A tyrosine sits among leucines on a helical stretch of the target, a tetratrico peptide repeat group 5 domain-containing protein from Bacilli, with acidic residues earlier in the chain and lysines further along. The binder is a 90-residue helical minibinder. Nothing here has been tested at the bench: all structures and all effects on binding come from a model.

Target sequence: MSSEELEDALLGLGSTYRTLGEYEKSKQIFLKGMETYPDNKAIQTFYAMTLYNLKEHSKAMEILLNCLTETTKDPAILSYRKAIDFYSNQLDRLWK

Starting binder: DKSKSEIIEEILDALDDLAKNFKDSEIRRKIRKVKDSLEDNGSVDELDLMLLFGKVWKEAWNDEDLEKIGFVAKQNLKLEELNEELKEAQ

Folding the sequences together gives this model.
């Protein structure tokens, strides 16, 4: 028996709350989905969109950059993986 | 298992809350169908999920975005409509 239907339900509910403007409810659904299905990159991606709506832009970017490096097959992106991982949780840092 | 039971309860709670946002009887009926499947079987039919969320997302998402996320559900619904029309023609 596959968990795909439950993962799809969580994705649908979180996305529906987001399109209704219920961003905190969307966030809570996606957080629960990520706790239960941490390998589902679609849930992580839509969670980041909800975080963007909530003005948590740095966290949204971190999640998307992690998703990018974890799923990409593009050799150019892969050649920069260590740098992307290094910057992904430091986006608010001011560089000189 | 325990994590599956916990997530099913979260989904049921969210579906109850979601229903309060809609007066449309068809949306509420689709929500009920998904809830019943979860309560009875611990699972949901993928087509029922896609039909529910496709109807809710219609005004918020353009057709191109629906194709990227819900295209399979839209195609399956179209095939069901065509199949019913073929049965009526026989």
């Amino acid at each position: 028996m596959s968990s795909e239907e439950l993962e799809d339900a969580l994705l649908g509910l979180g996305s529906t709350y987001r399109t209704l403007g219920e961003y905190e409810k969307s966030k809570q659904i996606f957080l629960k989905g990520m706790e239960t299905y941490p390998d589902n990159k679609a849930i992580q991606t839509f969670y980041a969109m909800t975080l963007y709506n909530l003005k948590e832009h740095s966290k949204a970017m971190e999640i998307l950059l992690n998703c990018l490096t974890e799923t990409t097959k593009d050799p150019a992106i892969l050649s920069y993986r260590k740098a992307i991982d290094f910057y992904s949780n430091q986006l608010d840092r001011l560089w000189k | 298992d325990k994590s599956k039971s916990e997530i099913i309860e979260e989904i049921l709670d969210a579906l109850d809350d979601l229903a309060k946002n809609f007066k449309d009887s068809e949306i509420r009926r689709k929500i009920r169908k998904v809830k019943d499947s979860l309560e009875d079987n611990g699972s949901v039919d993928e087509l029922d999920l896609m039909l529910l969320f496709g109807k809710v997302w219609k005004e918020a998402w353009n057709d191109e975005d629906l194709e990227k996320i819900g295209f399979v559900a839209k195609q399956n619904l179209k095939l069901e409509e065509l199949n019913e029309e073929l049965k009526e023609a026989q």

The model cannot place the starting binder on the target with any confidence. Each variant is built on the best design so far and compared with it, and the swaps are always in the binder.

The K4V and F53W swaps together are predicted to compromise affinity for the target. They put a small branched side chain in helix 1 and a larger ring in helix 3. Placement is uncertain both before and after, so no contacts explain the drop, and the starting design stays.

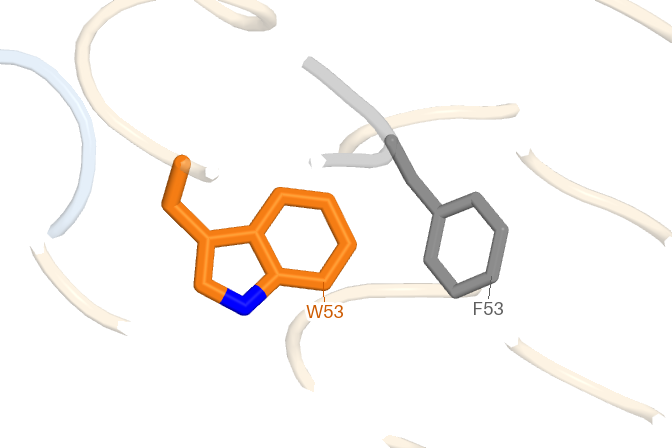
F53W, with the old binder laid onto the new pose, the old side chain in gray and the new one in orange; target residues, blue in these close-ups, are too distant to appear here. Here and below, any dashes link polar atoms that lie close in one sampled model; the text counts only contacts that most of the models share.

Assuming the binder acquires V44K, F53V and A60L, the complex is expected to be less stable. A loop gains a positive charge, while helix 3 loses a ring and gains a leucine. The binder still finds no reliable position, leaving the cause open, and none of the swaps is kept.

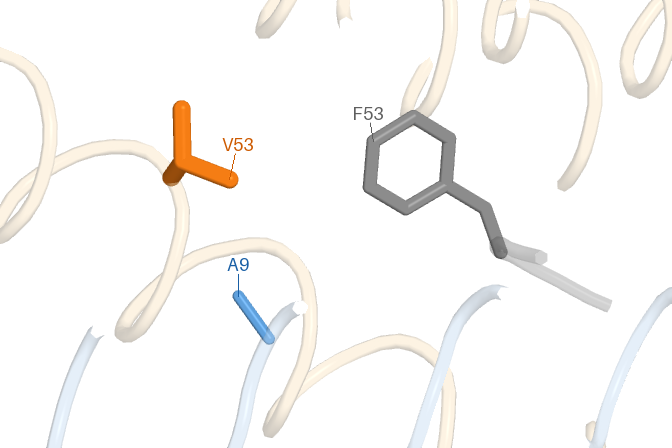
F53V beside target A9, with the old binder laid onto the new pose.

Variant E46K is predicted to be strongly affinity-enhancing. The binder now docks in a defined way, with its new lysine in helix 3 forming salt bridges to target E4 and D8. Those acids lie one helical turn apart, so a lysine can reach both, whereas the original glutamate would presumably be repelled. This becomes the best design so far.

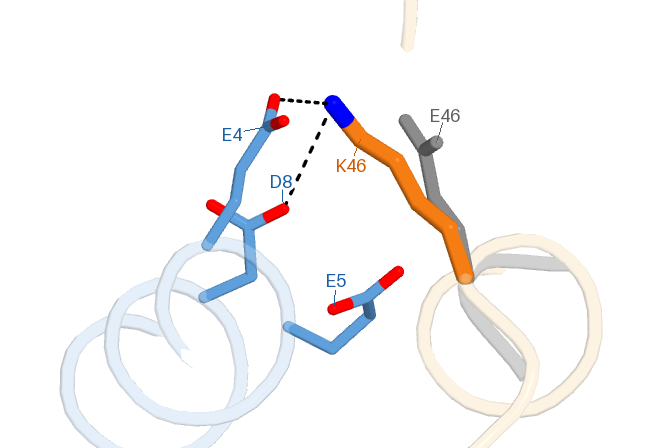
E46K with target E4, E5 and D8.

Model output for I11F, K46Y and V56Y: severely impaired binding. Before the swaps, binder I11 in helix 1 nestles among target L6, A9, L10 and L13, binder K46 pairs with the acids, and binder V56 in helix 3 rests against target T16. With rings at all three positions, the docking becomes unreliable again. Lost charge pairing and crowding are both plausible causes, and the variant is dropped.

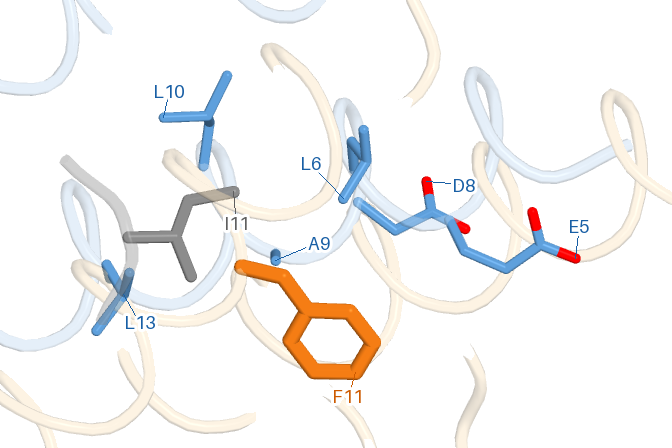
I11F near target L6, A9, L10 and L13, with the variant laid onto the earlier design's pose.

The D17E swap is predicted to compromise affinity heavily. Binder D17, in helix 1, hydrogen-bonds to target Y17 and forms a salt bridge with target K25. Glutamate keeps the charge and adds just one methylene, yet the model can no longer settle on a binding position. This suggests that the site needs the acid at a particular reach, and the aspartate stays.

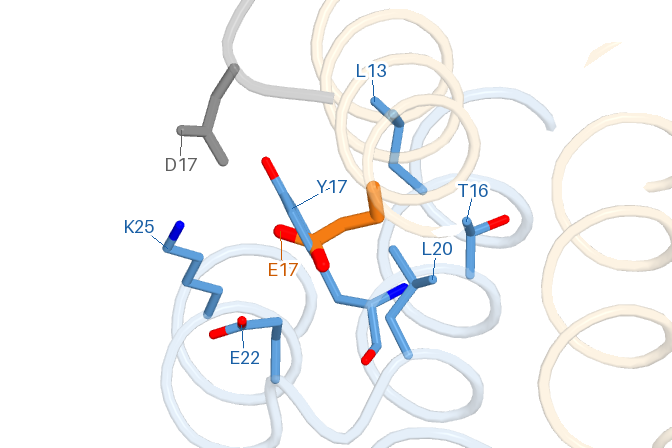
D17E near target L13, Y17 and K25, with the variant laid onto the earlier design's pose.

With I7V and E10T in helix 1, the complex is expected to be more stable. Binder V7 keeps the isoleucine's contacts with target L10, K32, T36 and Y37 and also reaches target L6. Binder T10 lies against target K32, as the glutamate did without forming a salt bridge. Shorter side chains may let the helix settle more snugly, though neither swap is tested alone. Both are carried forward.

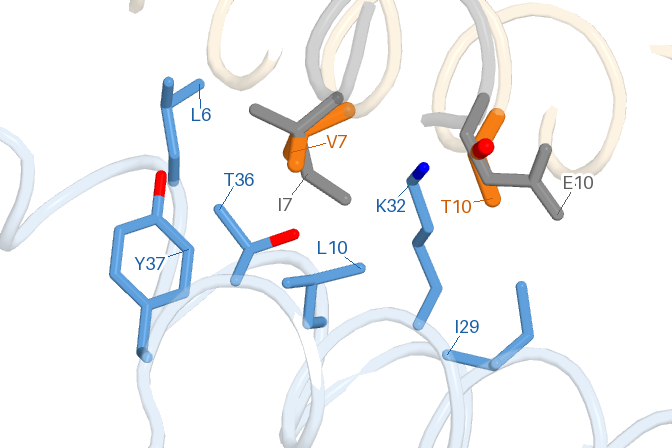
I7V and E10T with target L6, L10, K32, T36 and Y37.

Variant F22I comes out of the model as affinity-preserving. Neither side chain at this loop position holds a lasting contact with the target. Binder L18 picks up a contact with target Y17, but to no clear benefit, so the phenylalanine remains.

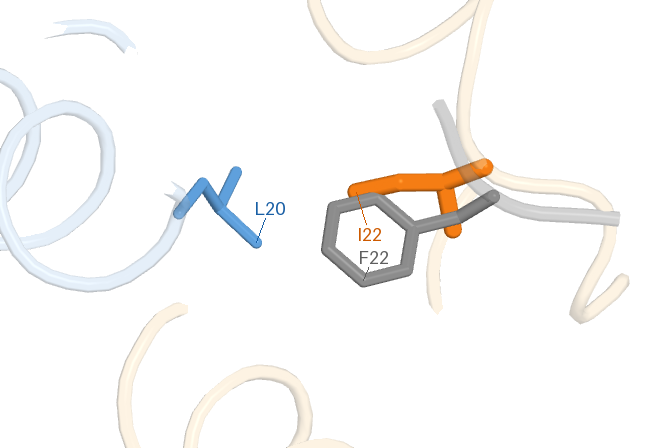
F22I beside target L20.

For K4Y, S43D and K46E, the model reports greatly impaired binding. Binder Y4, in helix 1, keeps the lysine's contact with target L6 and adds a hydrogen bond to the backbone of target M1. However, the salt bridges from binder position 46 disappear, and both E46 and the previously uninvolved loop position, now D43, bring negative charge close to target E5. The binder shifts, its I8 leaving target L6 and its I11 leaving target L6 and A9. Repulsion is a likely contributor, consistent with the earlier gain from E46K. The variant is set aside.

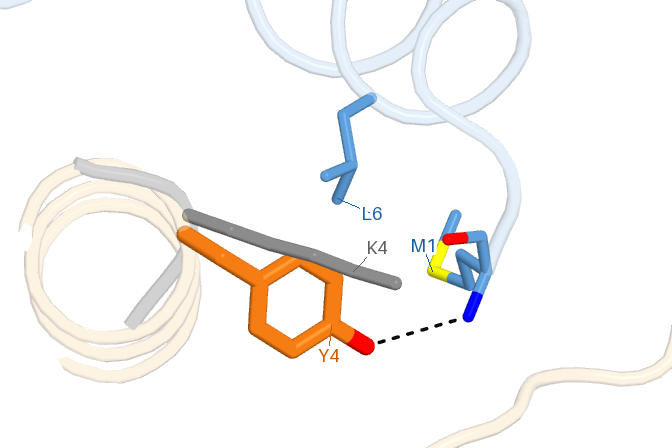
K4Y with target M1 and L6.

The I11F, S43R and L49M swaps are predicted to cost a great deal of affinity. Binder F11 meets the same target residues as the isoleucine, and R43 gains a salt bridge to target E5. In helix 3, binder L49 lay across target E5, D8 and A9, whereas methionine retains only A9. Binder K4 also loses target L6, and binder L18 loses target T16. The new charge pair may be outweighed by a poorer nonpolar fit, and nothing is kept.

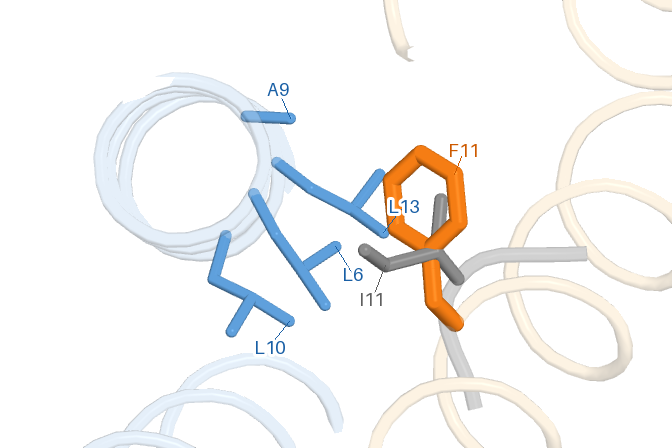
I11F with target L6, A9, L10 and L13.

If the binder takes on D45S, A60L and W61F, the modelled complex is far more stable. Binder L60, at the end of helix 3, reaches target T19, which the alanine did not, and F61 in the next loop preserves the tryptophan's contact there. Binder S45 grazes target E5 and removes a negative charge near the target's acids. Binder N21 gains a contact with target L20, while binder W57 gives up a hydrogen bond to target T16. Better nonpolar coverage and less repulsion could each contribute, and all three swaps enter the best design so far.

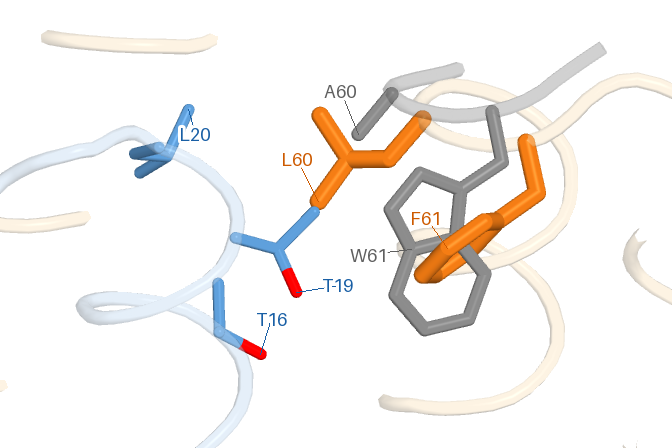
A60L and W61F with target T16, T19 and L20.

Variant I11Y is predicted to be sharply affinity-lowering. The tyrosine still meets target L6, A9, L10 and L13 and even hydrogen-bonds to the backbone of target L6, but binder V7 loses touch with target Y37. A ring is probably too bulky here, which would also fit both variants containing I11F. The isoleucine stays.

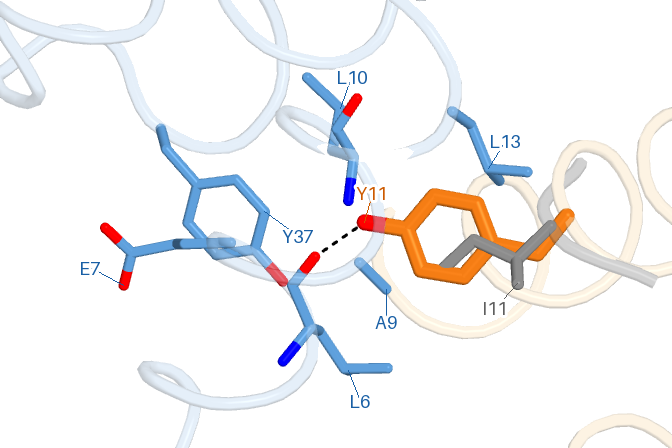
I11Y with target L6, A9, L10, L13 and Y37.

Model output for L18F, L38N and F61Y: much weaker binding. In helix 1, binder L18 contacted target T16, and phenylalanine spreads onto target L13, Y17 and L20 as well. Binder Y61 hydrogen-bonds to target T19 and leans on T16, while N38 in helix 2 loses the leucine's faint contact with target L6. The binder moves: its V7 leaves target K32, its I8 and I11 leave target L6, and its K20 approaches the like-charged target K25. Added bulk may be levering helix 1 out of place, and the variant is discarded.

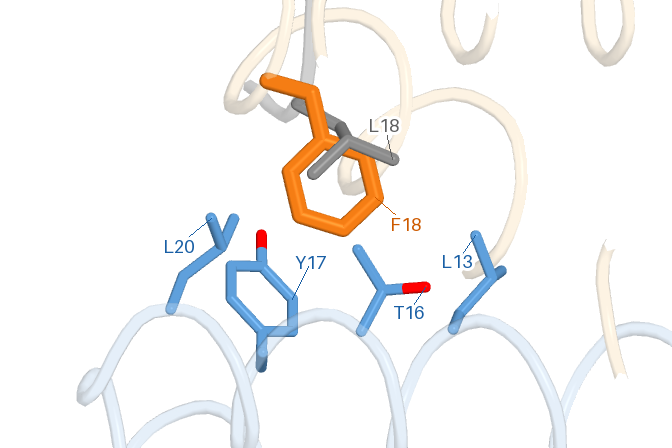
L18F with target L13, T16, Y17 and L20.

The R32K swap is predicted to spare affinity. This helix 2 position of the binder makes no persistent target contact with either residue, and the charge is unchanged. The arginine is retained.

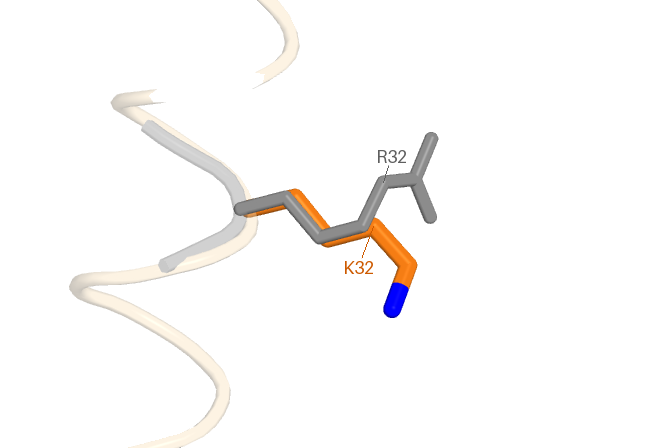
R32K, with no target residue near enough to draw.

Assuming the binder acquires N21I, V56I and E84K, the complex is expected to be more stable. Binder I21, in helix 1, meets target L20 as the asparagine did, but offers the leucine a nonpolar partner. Binder I56 only brushes target T16, less firmly than the valine, and position 84 in helix 5 stays clear of the target. Binder D17 and L18 now rest against target Y17, and binder F22 against target T16. A closer fit around the tyrosine may explain the gain, though no single swap can be credited. All three are carried forward.

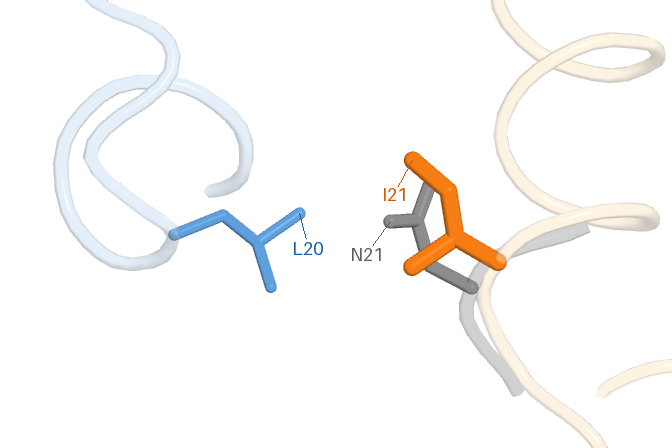
N21I with target L20.

Variant D1S, A19N, R32K is computed to be affinity-preserving. These positions, at the binder's N-terminus and in helices 1 and 2, have no sustained contact with the target before or after. Binder L15 loses its contact with target L13 at no evident cost, and the best design so far is unchanged.

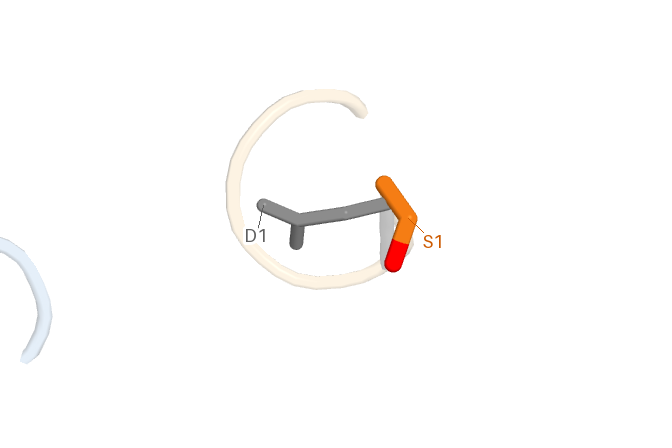
D1S, with no target residue within drawing range.

For S3A, K4E and R28K, the model reports essentially unaltered binding. At the start of helix 1, binder position 3 skims target T36 either way, and position 4 stays against target L6 despite the charge reversal, perhaps through the carbon stem that lysine and glutamate share. Binder position 28 remains off the interface. The swaps are not adopted.

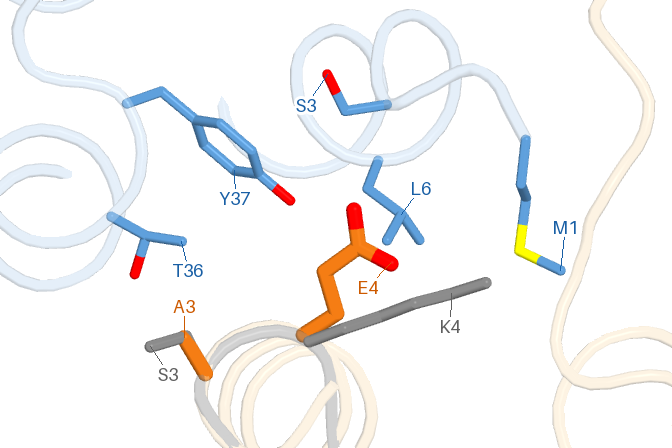
K4E and S3A with target M1, L6, T36 and Y37.

The D48S swap is predicted to leave affinity about where it is. Although it lies in helix 3 between binder K46 and L49, neither residue here engages the target, which probably explains why removing this charge matters little. The aspartate stays.

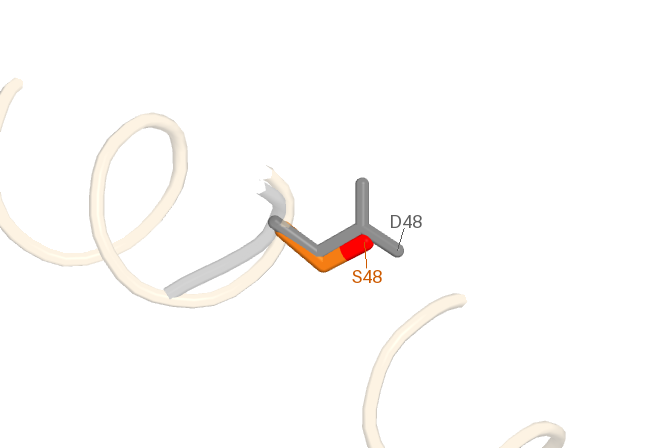
D48S, with no target residue close enough to show.

The best design overall carries I7V, E10T, N21I, D45S, E46K, V56I, A60L, W61F and E84K. It has a confidently modelled interface and is predicted to bind far better than the starting binder.

Final binder: DKSKSEVIETILDALDDLAKIFKDSEIRRKIRKVKDSLEDNGSVSKLDLMLLFGKIWKELFNDEDLEKIGFVAKQNLKLEELNKELKEAQ

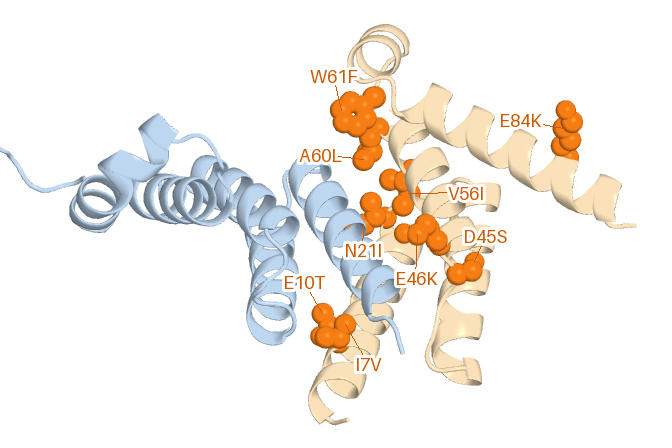
The whole final complex, with the target in pale blue, the binder in pale orange and side chains that differ from the start as orange spheres.

The predictions favor a binder that lays helices 1 and 3 along the target's nonpolar stripe, with matching charges on its flanks. The clearest polar preferences are a lysine at binder position 46, facing target E4 and D8, and an aspartate at 17, reaching target Y17 and K25. Binder E6 adds a salt bridge to target K32, though that position is never varied.

Between these charges, the model favors compact aliphatic side chains: binder V7 and I11 around target L6 and L10, with A14 and L18 by target Y17. Binder L49 covers target A9, and F53 lies over target G12 and L13. At the far end, nonpolar binder residues I21, F22, L60 and F61 gather around target T19 and L20. Much of this support comes from combined swaps, so the individual contributions are uncertain.

The predictions argue against a ring at binder position 11, a longer acid at 17, and acids facing target E4, E5 and D8, and more tentatively against a ring at 18. An extra hydrogen bond or salt bridge does not rescue the variants that also disturb the nonpolar fit.